# A helical minibinder against an AgmX/PglI C-terminal domain

The target was a bacterial AgmX/PglI C-terminal domain-containing protein. Its binding site lay along a helix, flanked by loops and a short stretch of strand, and combined nonpolar side chains with charged ones. The binder was an 87-residue miniprotein of three helices.

Target sequence: MNKLLLVVAFATSACAGGPKRDIRGEIGVKLASAQTPIQACFQNSLYTNRKLRGMYVMQMAVNADTGEFGEINLRRDEPQDPVLRFCVISVLAKLKLDKPPGKRVELESVPIKFDWSNP

Starting binder sequence: SKAAQKAAADAVLAETFSVASAIQQKLQNRELTREEFKKMAKEIKRLKKKMLAKLKDPSLLRQYKIIAKAGLNFLAELRERLEEQLQ

Predicted complex (target, then binder):
């Protein structure tokens, strides 16, 4: 009775990038990394505007040659707080893909919901 | 260096957020004296000059030029809200 369990695997974690690049996935990772600083924007604005409510829907683009996030506009601005808006734009404008995507990528509708449970 | 330019730009942004948040809080309370209006208008003008001077550098990173343009538009909006209080 001979059962052999082979446990080898962590070397394959770096191979996810094969010959095809997942640009949408990379954008998602960068947007997820912005979640904490964006929540910090909300926490800071809450001290000066206790009537904050609602969400943003952002429109932006990723530059083909640099990977920089730009062309940032709000499709929906429910909070109507200029300080919060400027803070969020400042966070998003600092995002950049590690490698340029090679073509302009439009992000037409990126919802940003604030976590009211941690005021 | 680019690191020093980034740090200087971040410092201007931090000051802008701090001062603008204080002004916005006062505008929402709607209890402004004439002296408070004058002080807030001066602070907005000072921040606009400071942001333009610190961030209007051809060698500054493109991302900070995007932020600076958004910041100048934001300060103009704050000025407009201040003027609405006078009407």
């Amino acid at each position: 009775m001979n059962k052999l369990l082979l446990v080898v695997a962590f070397a394959t974690s770096a191979c996810a990038g094969g010959p095809k690049r997942d640009i949408r996935g990379e954008i998602g990772v960068k947007l997820a990394s912005a979640q904490t600083p964006i929540q910090a924007c909300f926490q800071n604005s809450l001290y000066t505007n206790r009537k904050l409510r609602g969400m943003y829907v952002m429109q932006m683009a990723v530059n083909a040659d640099t990977g920089e996030f730009g062309e940032i506009n709000l499709r929906r601005d429910e909070p109507q707080d200029p300080v919060l808006r400027f803070c969020v734009i400042s966070v998003l404008a600092k995002l950049k893909l590690d490698k340029p995507p090679g073509k302009r990528v439009e992000l037409e509708s990126v919802p940003i919901k604030f976590d009211w449970s941690n005021p | 260096s680019k690191a020093a330019q980034k740090a200087a730009a971040d410092a201007v942004l931090a000051e802008t957020f701090s001062v603008a948040s204080a002004i916005q809080q006062k505008l929402q309370n709607r209890e402004l004296t004439r002296e408070e209006f004058k002080k807030m208008a001066k602070e907005i003008k000072r921040l606009k000059k400071k942001m333009l001077a610190k961030l209007k550098d051809p060698s500054l990173l493109r991302q900070y030029k995007i932020i600076a343009k958004a910041g100048l538009n934001f300060l103009a909006e704050l000025r407009e809200r201040l003027e609405e209080q006078l009407q």

At the outset, the binder's first and third helices lay against the target helix from Pro82 to Lys94. Binder Leu13, Phe17, Ile67, Ala70 and Phe74 surrounded target Phe86, while binder Asp10, Arg62 and Glu77 formed salt bridges with target Lys94, Glu68 and Arg85, respectively.

All structures were computed, and every statement about binding is a prediction from a modeled interface, not a measurement. Each round mutated the working design, the best binder up to that point, and was compared with it.

## Round 1: Ser21 to Asp and Glu77 to Asp

With Ser21 to Asp and Glu77 to Asp, predicted binding was judged far worse. Binder Ser21 had grazed target Thr48 and Val83, while Glu77 had rested on target Pro82 and paired with Arg85. The variant could not be placed reliably on the target. Aspartate favors helices less than glutamate and has a shorter reach, but neither mutation could be blamed alone.

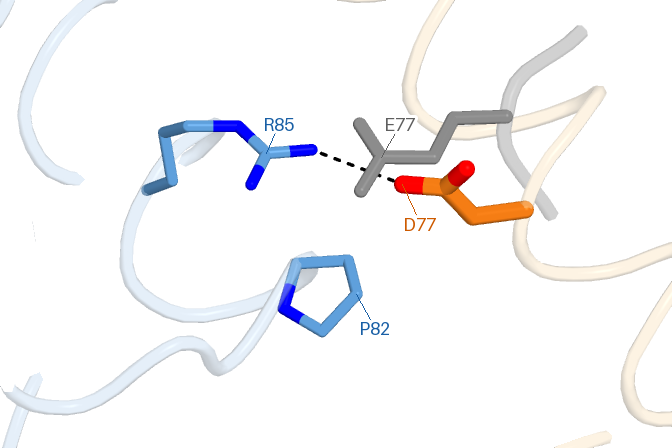
Glu77 to Asp beside target Pro82 and Arg85, with the old side chain gray, the new one orange and target residues blue. Here and below, any dashes link polar atoms that lie close in one sampled model; the discussion ignores those that don't recur across predictions.

## Round 2: Thr16 to Ile and Arg81 to Gln

Carrying Thr16 to Ile and Arg81 to Gln, the binder was predicted to underperform the working design. Ile16 pressed more fully against target Phe86 than threonine had, and binder Ala70 reached target Ile89. Gln81, however, only brushed target Pro82, which arginine's longer chain had covered. That loss may have outweighed the gains.

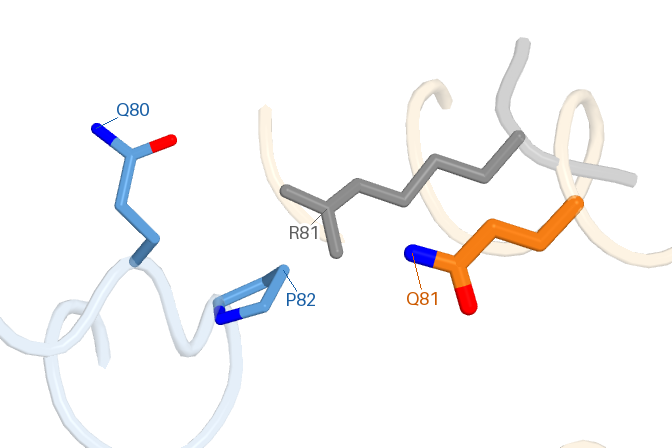
Arg81 to Gln near target Gln80 and Pro82.

## Round 3: Thr16 to Asn and Ser21 to Val

Given Thr16 to Asn and Ser21 to Val, the variant was expected to fall far short of the working design. The original residues had made only glancing contacts, Thr16 with target Phe86 and Ser21 with target Thr48 and Val83. No dependable complex emerged. Both asparagine and β-branched valine are modest helix formers and might have unsettled the first helix.

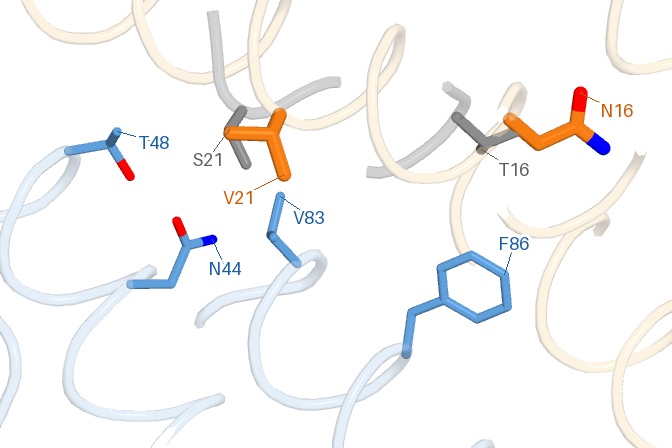
Thr16 to Asn and Ser21 to Val, with target Asn44, Thr48, Val83 and Phe86.

## Round 4: Tyr64 to Glu and Ile66 to Trp

After Tyr64 to Glu and Ile66 to Trp, the binder was predicted to engage the target far less readily. Tyr64 had lain against target Lys94 and Ile66 against target Ala93. The variant's position was uncertain. Glutamate offered lysine a complementary charge but removed an aromatic surface, and tryptophan may have been too bulky.

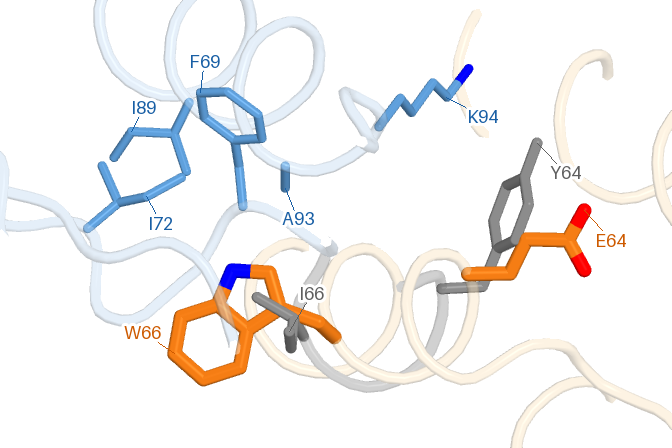
Tyr64 to Glu and Ile66 to Trp among target Phe69, Ile72, Ile89, Ala93 and Lys94.

## Round 5: Phe17 to Lys and Lys54 to Val

With Phe17 to Lys and Lys54 to Val, computed binding deteriorated. Binder Phe17 had contacted target Phe86 and Cys87, whereas lysine kept only Cys87. Binder Leu13 also left Phe86, and Gln63 lost its contact with target Glu68 and its hydrogen bond to the Lys94 backbone, although Ala70 gained target Ile89. Position 54 made no lasting target contact, so a charge placed on a nonpolar patch was the likelier cause.

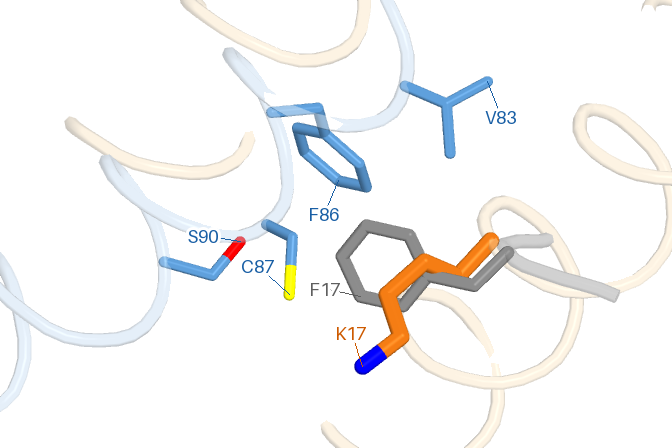
Phe17 to Lys facing target Val83, Phe86, Cys87 and Ser90.

## Round 6: Ser21 to Leu and Gly71 to Leu

Once the binder acquired Ser21 to Leu and Gly71 to Leu, the complex was expected to be far less stable. Binder Gly71 had skimmed target Phe86, and Ser21 had skimmed Thr48 and Val83. Modeling gave no trustworthy arrangement. Leucine may have crowded either position, particularly where glycine had needed no room for a side chain.

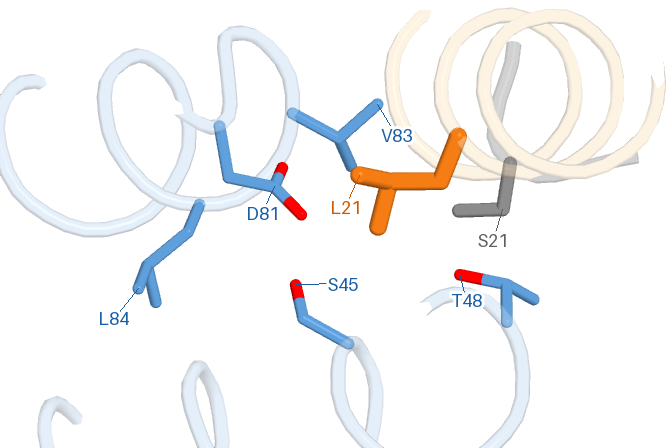
Ser21 to Leu, laid onto the earlier design's pose, near target Thr48, Asp81, Val83 and Leu84.

## Round 7: Lys6 to Glu and Phe17 to Leu

With Lys6 to Glu and Phe17 to Leu, predicted binding was judged far better. Leu17 kept phenylalanine's contacts with target Phe86 and Cys87, and binder Leu13 now reached target Ser90. A smaller hydrophobic side chain may have let the first helix settle more snugly. Position 6 stayed clear of the target, though its charge reversal could have helped indirectly. Both mutations entered the working design.

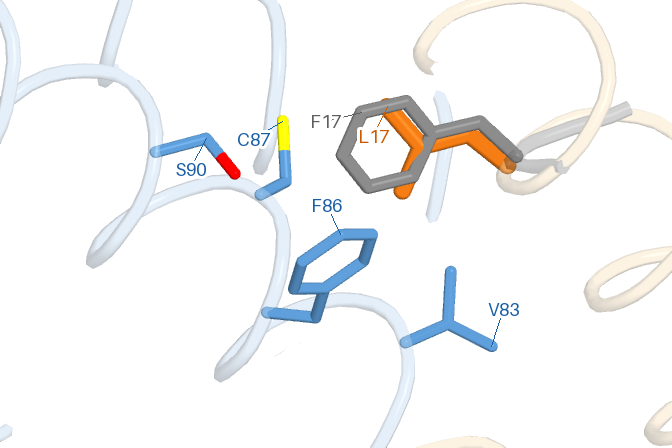
Phe17 to Leu facing target Val83, Phe86, Cys87 and Ser90.

## Round 8: Thr16 to Ile and Glu77 to Asp

Carrying Thr16 to Ile and Glu77 to Asp, the binder was predicted to underperform the new working design badly. Thr16 had bordered target Phe86, and Glu77 had engaged target Pro82 and Arg85. The variant found no convincing placement. Each mutation had already appeared in a weaker prediction, and pairing them did not separate their effects.

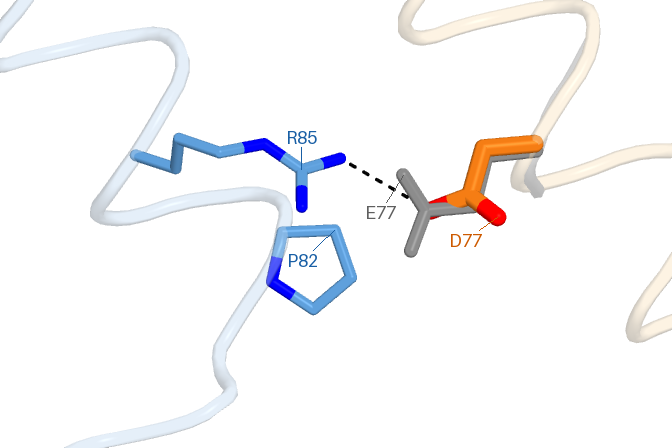
Glu77 to Asp beside target Pro82 and Arg85.

## Round 9: Gln28 to Asn and Gly71 to Asn

Given Gln28 to Asn and Gly71 to Asn, the variant was expected to bind far more weakly. In the working design, Gln28 only brushed target Thr48 and Asn49, and Gly71 lay beside target Phe86. The complex could not be modeled with confidence. As with leucine earlier, a side chain at position 71 may have intruded on space that Phe86 needed.

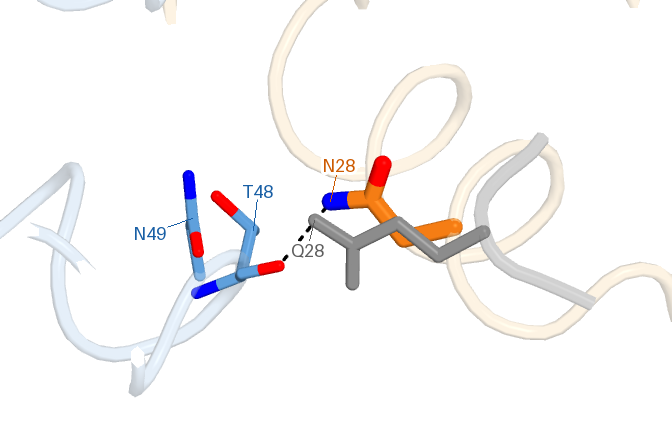
Gln28 to Asn near target Thr48 and Asn49.

## Round 10: Leu13 to Met and Gln63 to His

After Leu13 to Met and Gln63 to His, the binder was predicted to engage the target far less readily. Leu13 had contacted target Phe86 and Ser90, but methionine merely grazed Phe86. His63 still lay against target Lys94, yet lacked glutamine's contact with Glu68 and its hydrogen bonds to the backbone of Lys94 and Leu95. Binder Thr16 gained Phe86 while Glu77 left target Pro82. The rigid histidine ring probably could not place its polar atoms as glutamine had, though both mutations shed contacts.

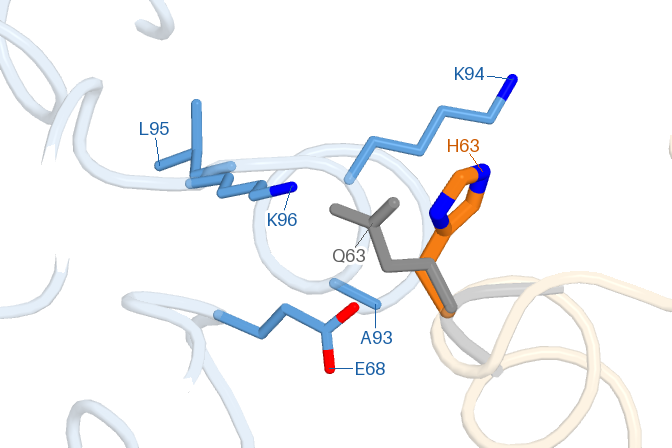
Gln63 to His among target Glu68, Ala93, Lys94, Leu95 and Lys96.

## Round 11: Ser21 to Met and Glu77 to Asp

With Ser21 to Met and Glu77 to Asp, computed binding deteriorated. Met21 reached beyond serine to lie against target Asn44 and Thr48, binder Gln24 gained a hydrogen bond to Thr48, and Thr16 closed on target Phe86. Asp77 kept the salt bridge to target Arg85 but lost Pro82. A long, flexible residue could thus be accommodated at position 21, and glutamate's extra methylene may have mattered for packing.

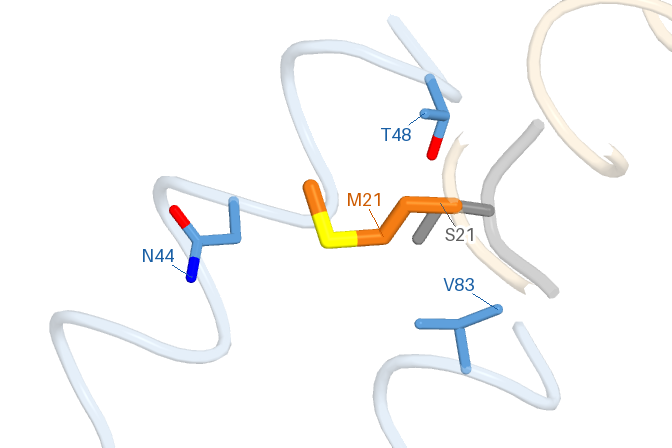
Ser21 to Met near target Asn44, Thr48 and Val83.

## Round 12: Ser21 to Gln and Glu77 to Arg

Once the binder acquired Ser21 to Gln and Glu77 to Arg, the complex was expected to be far less stable. No reliable binding mode was found. Arginine put a positive charge where glutamate had paired with target Arg85, making repulsion plausible. Glutamine, replacing the small serine beside target Thr48 and Val83, may also have contributed.

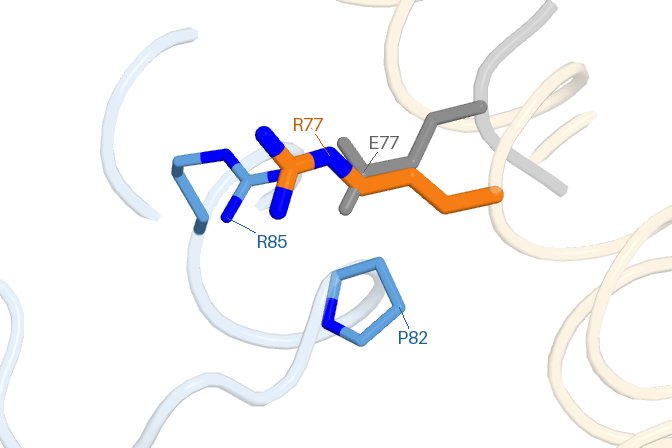
Glu77 to Arg beside target Pro82 and Arg85.

## Round 13: Thr16 to Ile and Leu78 to Met

With Thr16 to Ile and Leu78 to Met, predicted binding was judged far worse. Ile16 touched target Phe86 as lightly as threonine had, and neither residue at position 78 held a steady target contact. The contacts did not explain the decline.

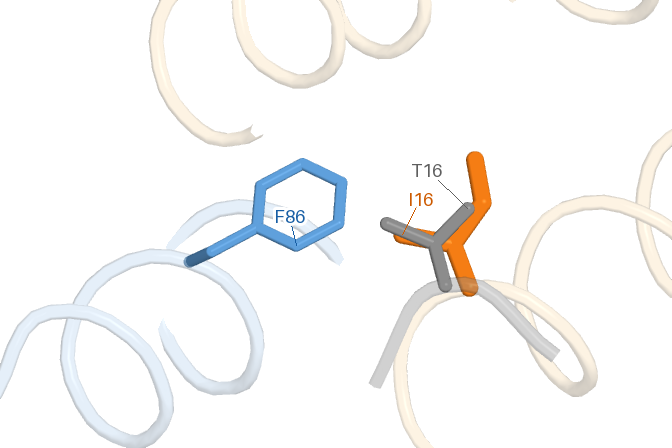
Thr16 to Ile next to target Phe86.

## Round 14: Tyr64 to Phe and Ala70 to Gly

Carrying Tyr64 to Phe and Ala70 to Gly, the binder was predicted to underperform the working design by a wide margin. Tyr64 had rested on target Lys94 and Ala70 on target Phe86, and the variant's placement was uncertain. Phenylalanine removed only a hydroxyl, whereas glycine removed a contacting methyl and tends to loosen helices. Glycine was therefore the stronger suspect, though it was not tested alone.

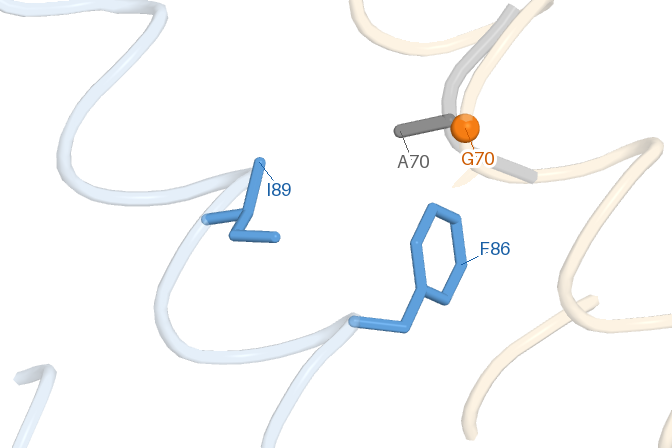
Ala70 to Gly near target Phe86 and Ile89.

## Round 15: Ile44 to Val and Lys48 to Leu

Given Ile44 to Val and Lys48 to Leu, the variant was expected to far surpass the working design. Both positions lay in the binder's second helix, and neither had held a steady target contact. Val44 still held none, while Leu48 just reached target Phe86. Binder Thr16 and Ala20 now closed on that ring as Leu13 and Ile67 left it. Leu13 also lost target Ser90, and binder Lys2 approached the like-charged target Lys96. The pair may have repacked the helical bundle and reshaped the pocket for Phe86. Both mutations were carried forward.

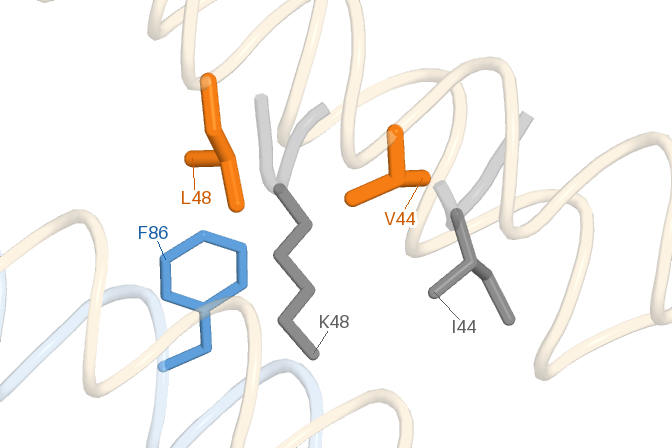
Ile44 to Val and Lys48 to Leu with target Phe86, the old binder laid onto the new pose.

## Round 16: Ser1 to Asn and Ser21 to Ala

After Ser1 to Asn and Ser21 to Ala, the binder was predicted to engage the target about as readily as before. Position 1 stayed out of contact, and Ala21 grazed target Val83 while losing serine's light touch on Thr48. The serine hydroxyl thus seemed dispensable. The working design was left unchanged.

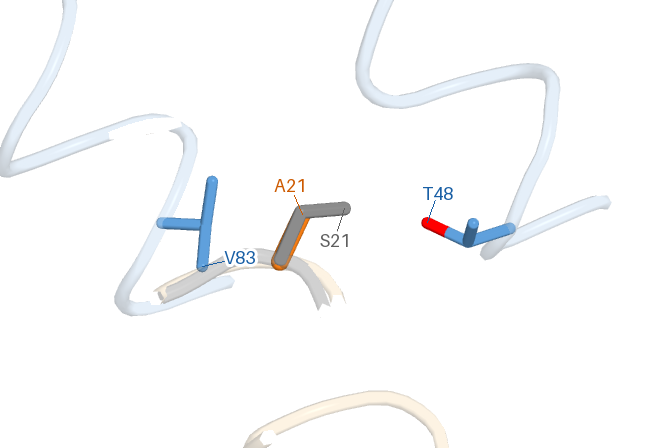
Ser21 to Ala near target Thr48 and Val83.

## Round 17: Glu36 to Ile and Leu48 to Met

With Glu36 to Ile and Leu48 to Met, computed binding deteriorated sharply. Position 36 remained away from the target, and Met48 lacked leucine's light contact with target Phe86. The shifts of round 15 reversed: binder Thr16 and Ala20 left Phe86, Leu13 and Ile67 returned to it, Leu13 regained target Ser90, and Lys2 withdrew from target Lys96. This suggested that leucine's branched shape supported the rearranged pocket, although a cost from Ile36 could not be excluded.

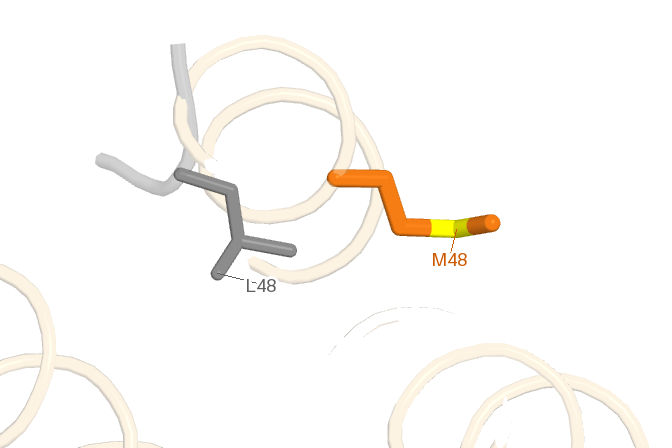
Leu48 to Met, the old binder laid onto the new pose, with no target residue close enough to be drawn.

## The final design

The best design came from round 15 and carried Lys6 to Glu, Phe17 to Leu, Ile44 to Val and Lys48 to Leu. It was predicted to bind far better than the starting design, and its interface was modeled with confidence.

Final binder sequence: SKAAQEAAADAVLAETLSVASAIQQKLQNRELTREEFKKMAKEVKRLLKKMLAKLKDPSLLRQYKIIAKAGLNFLAELRERLEEQLQ

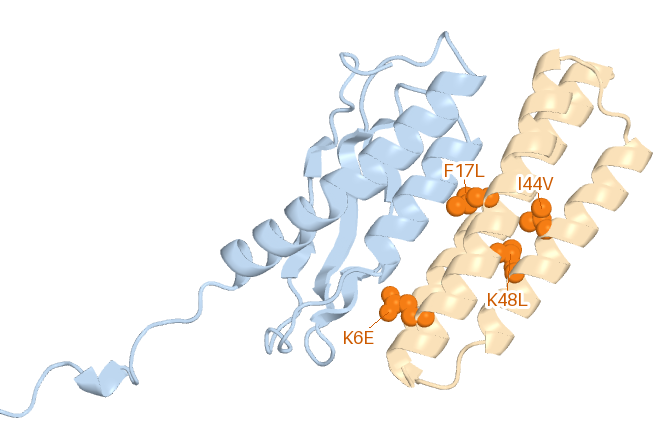
The final complex, with the target pale blue, the binder pale orange and side chains that differ from the start shown as orange spheres.

## What the predictions favored

The predictions favored a close-fitting, uncharged pocket around target Phe86, lined by binder Thr16, Leu17, Ala20, Ala70 and Phe74, with Gly71 leaving room and Leu48 at its margin. The favored designs had leucine at both 17 and 48, although each arrived with a second mutation.

At one end of the target helix, the favored binder used long side chains that combined packing with polar bonds. Its Glu77 and Arg81 covered target Pro82, Glu77 paired with target Arg85, and Gln24 hydrogen-bonded to target Asp81. At the other end, binder Tyr64, Ile66 and Ile67 covered target Ala93 and Lys94, Gln63 hydrogen-bonded to the Lys94 backbone, and Asp10 and Arg62 paired with target Lys94 and Glu68, respectively.

Judged from paired mutations, the binder changes to avoid were lysine at 17, anything larger than serine or alanine at 21, histidine at 63, glycine at 70, a side chain at 71, and a shortened or reversed charge at 77. Isoleucine at 16 and methionine at 13 or 48 likewise appeared only in weaker predictions, so a hydrophobic side chain near Phe86 seemed to need the right shape as well.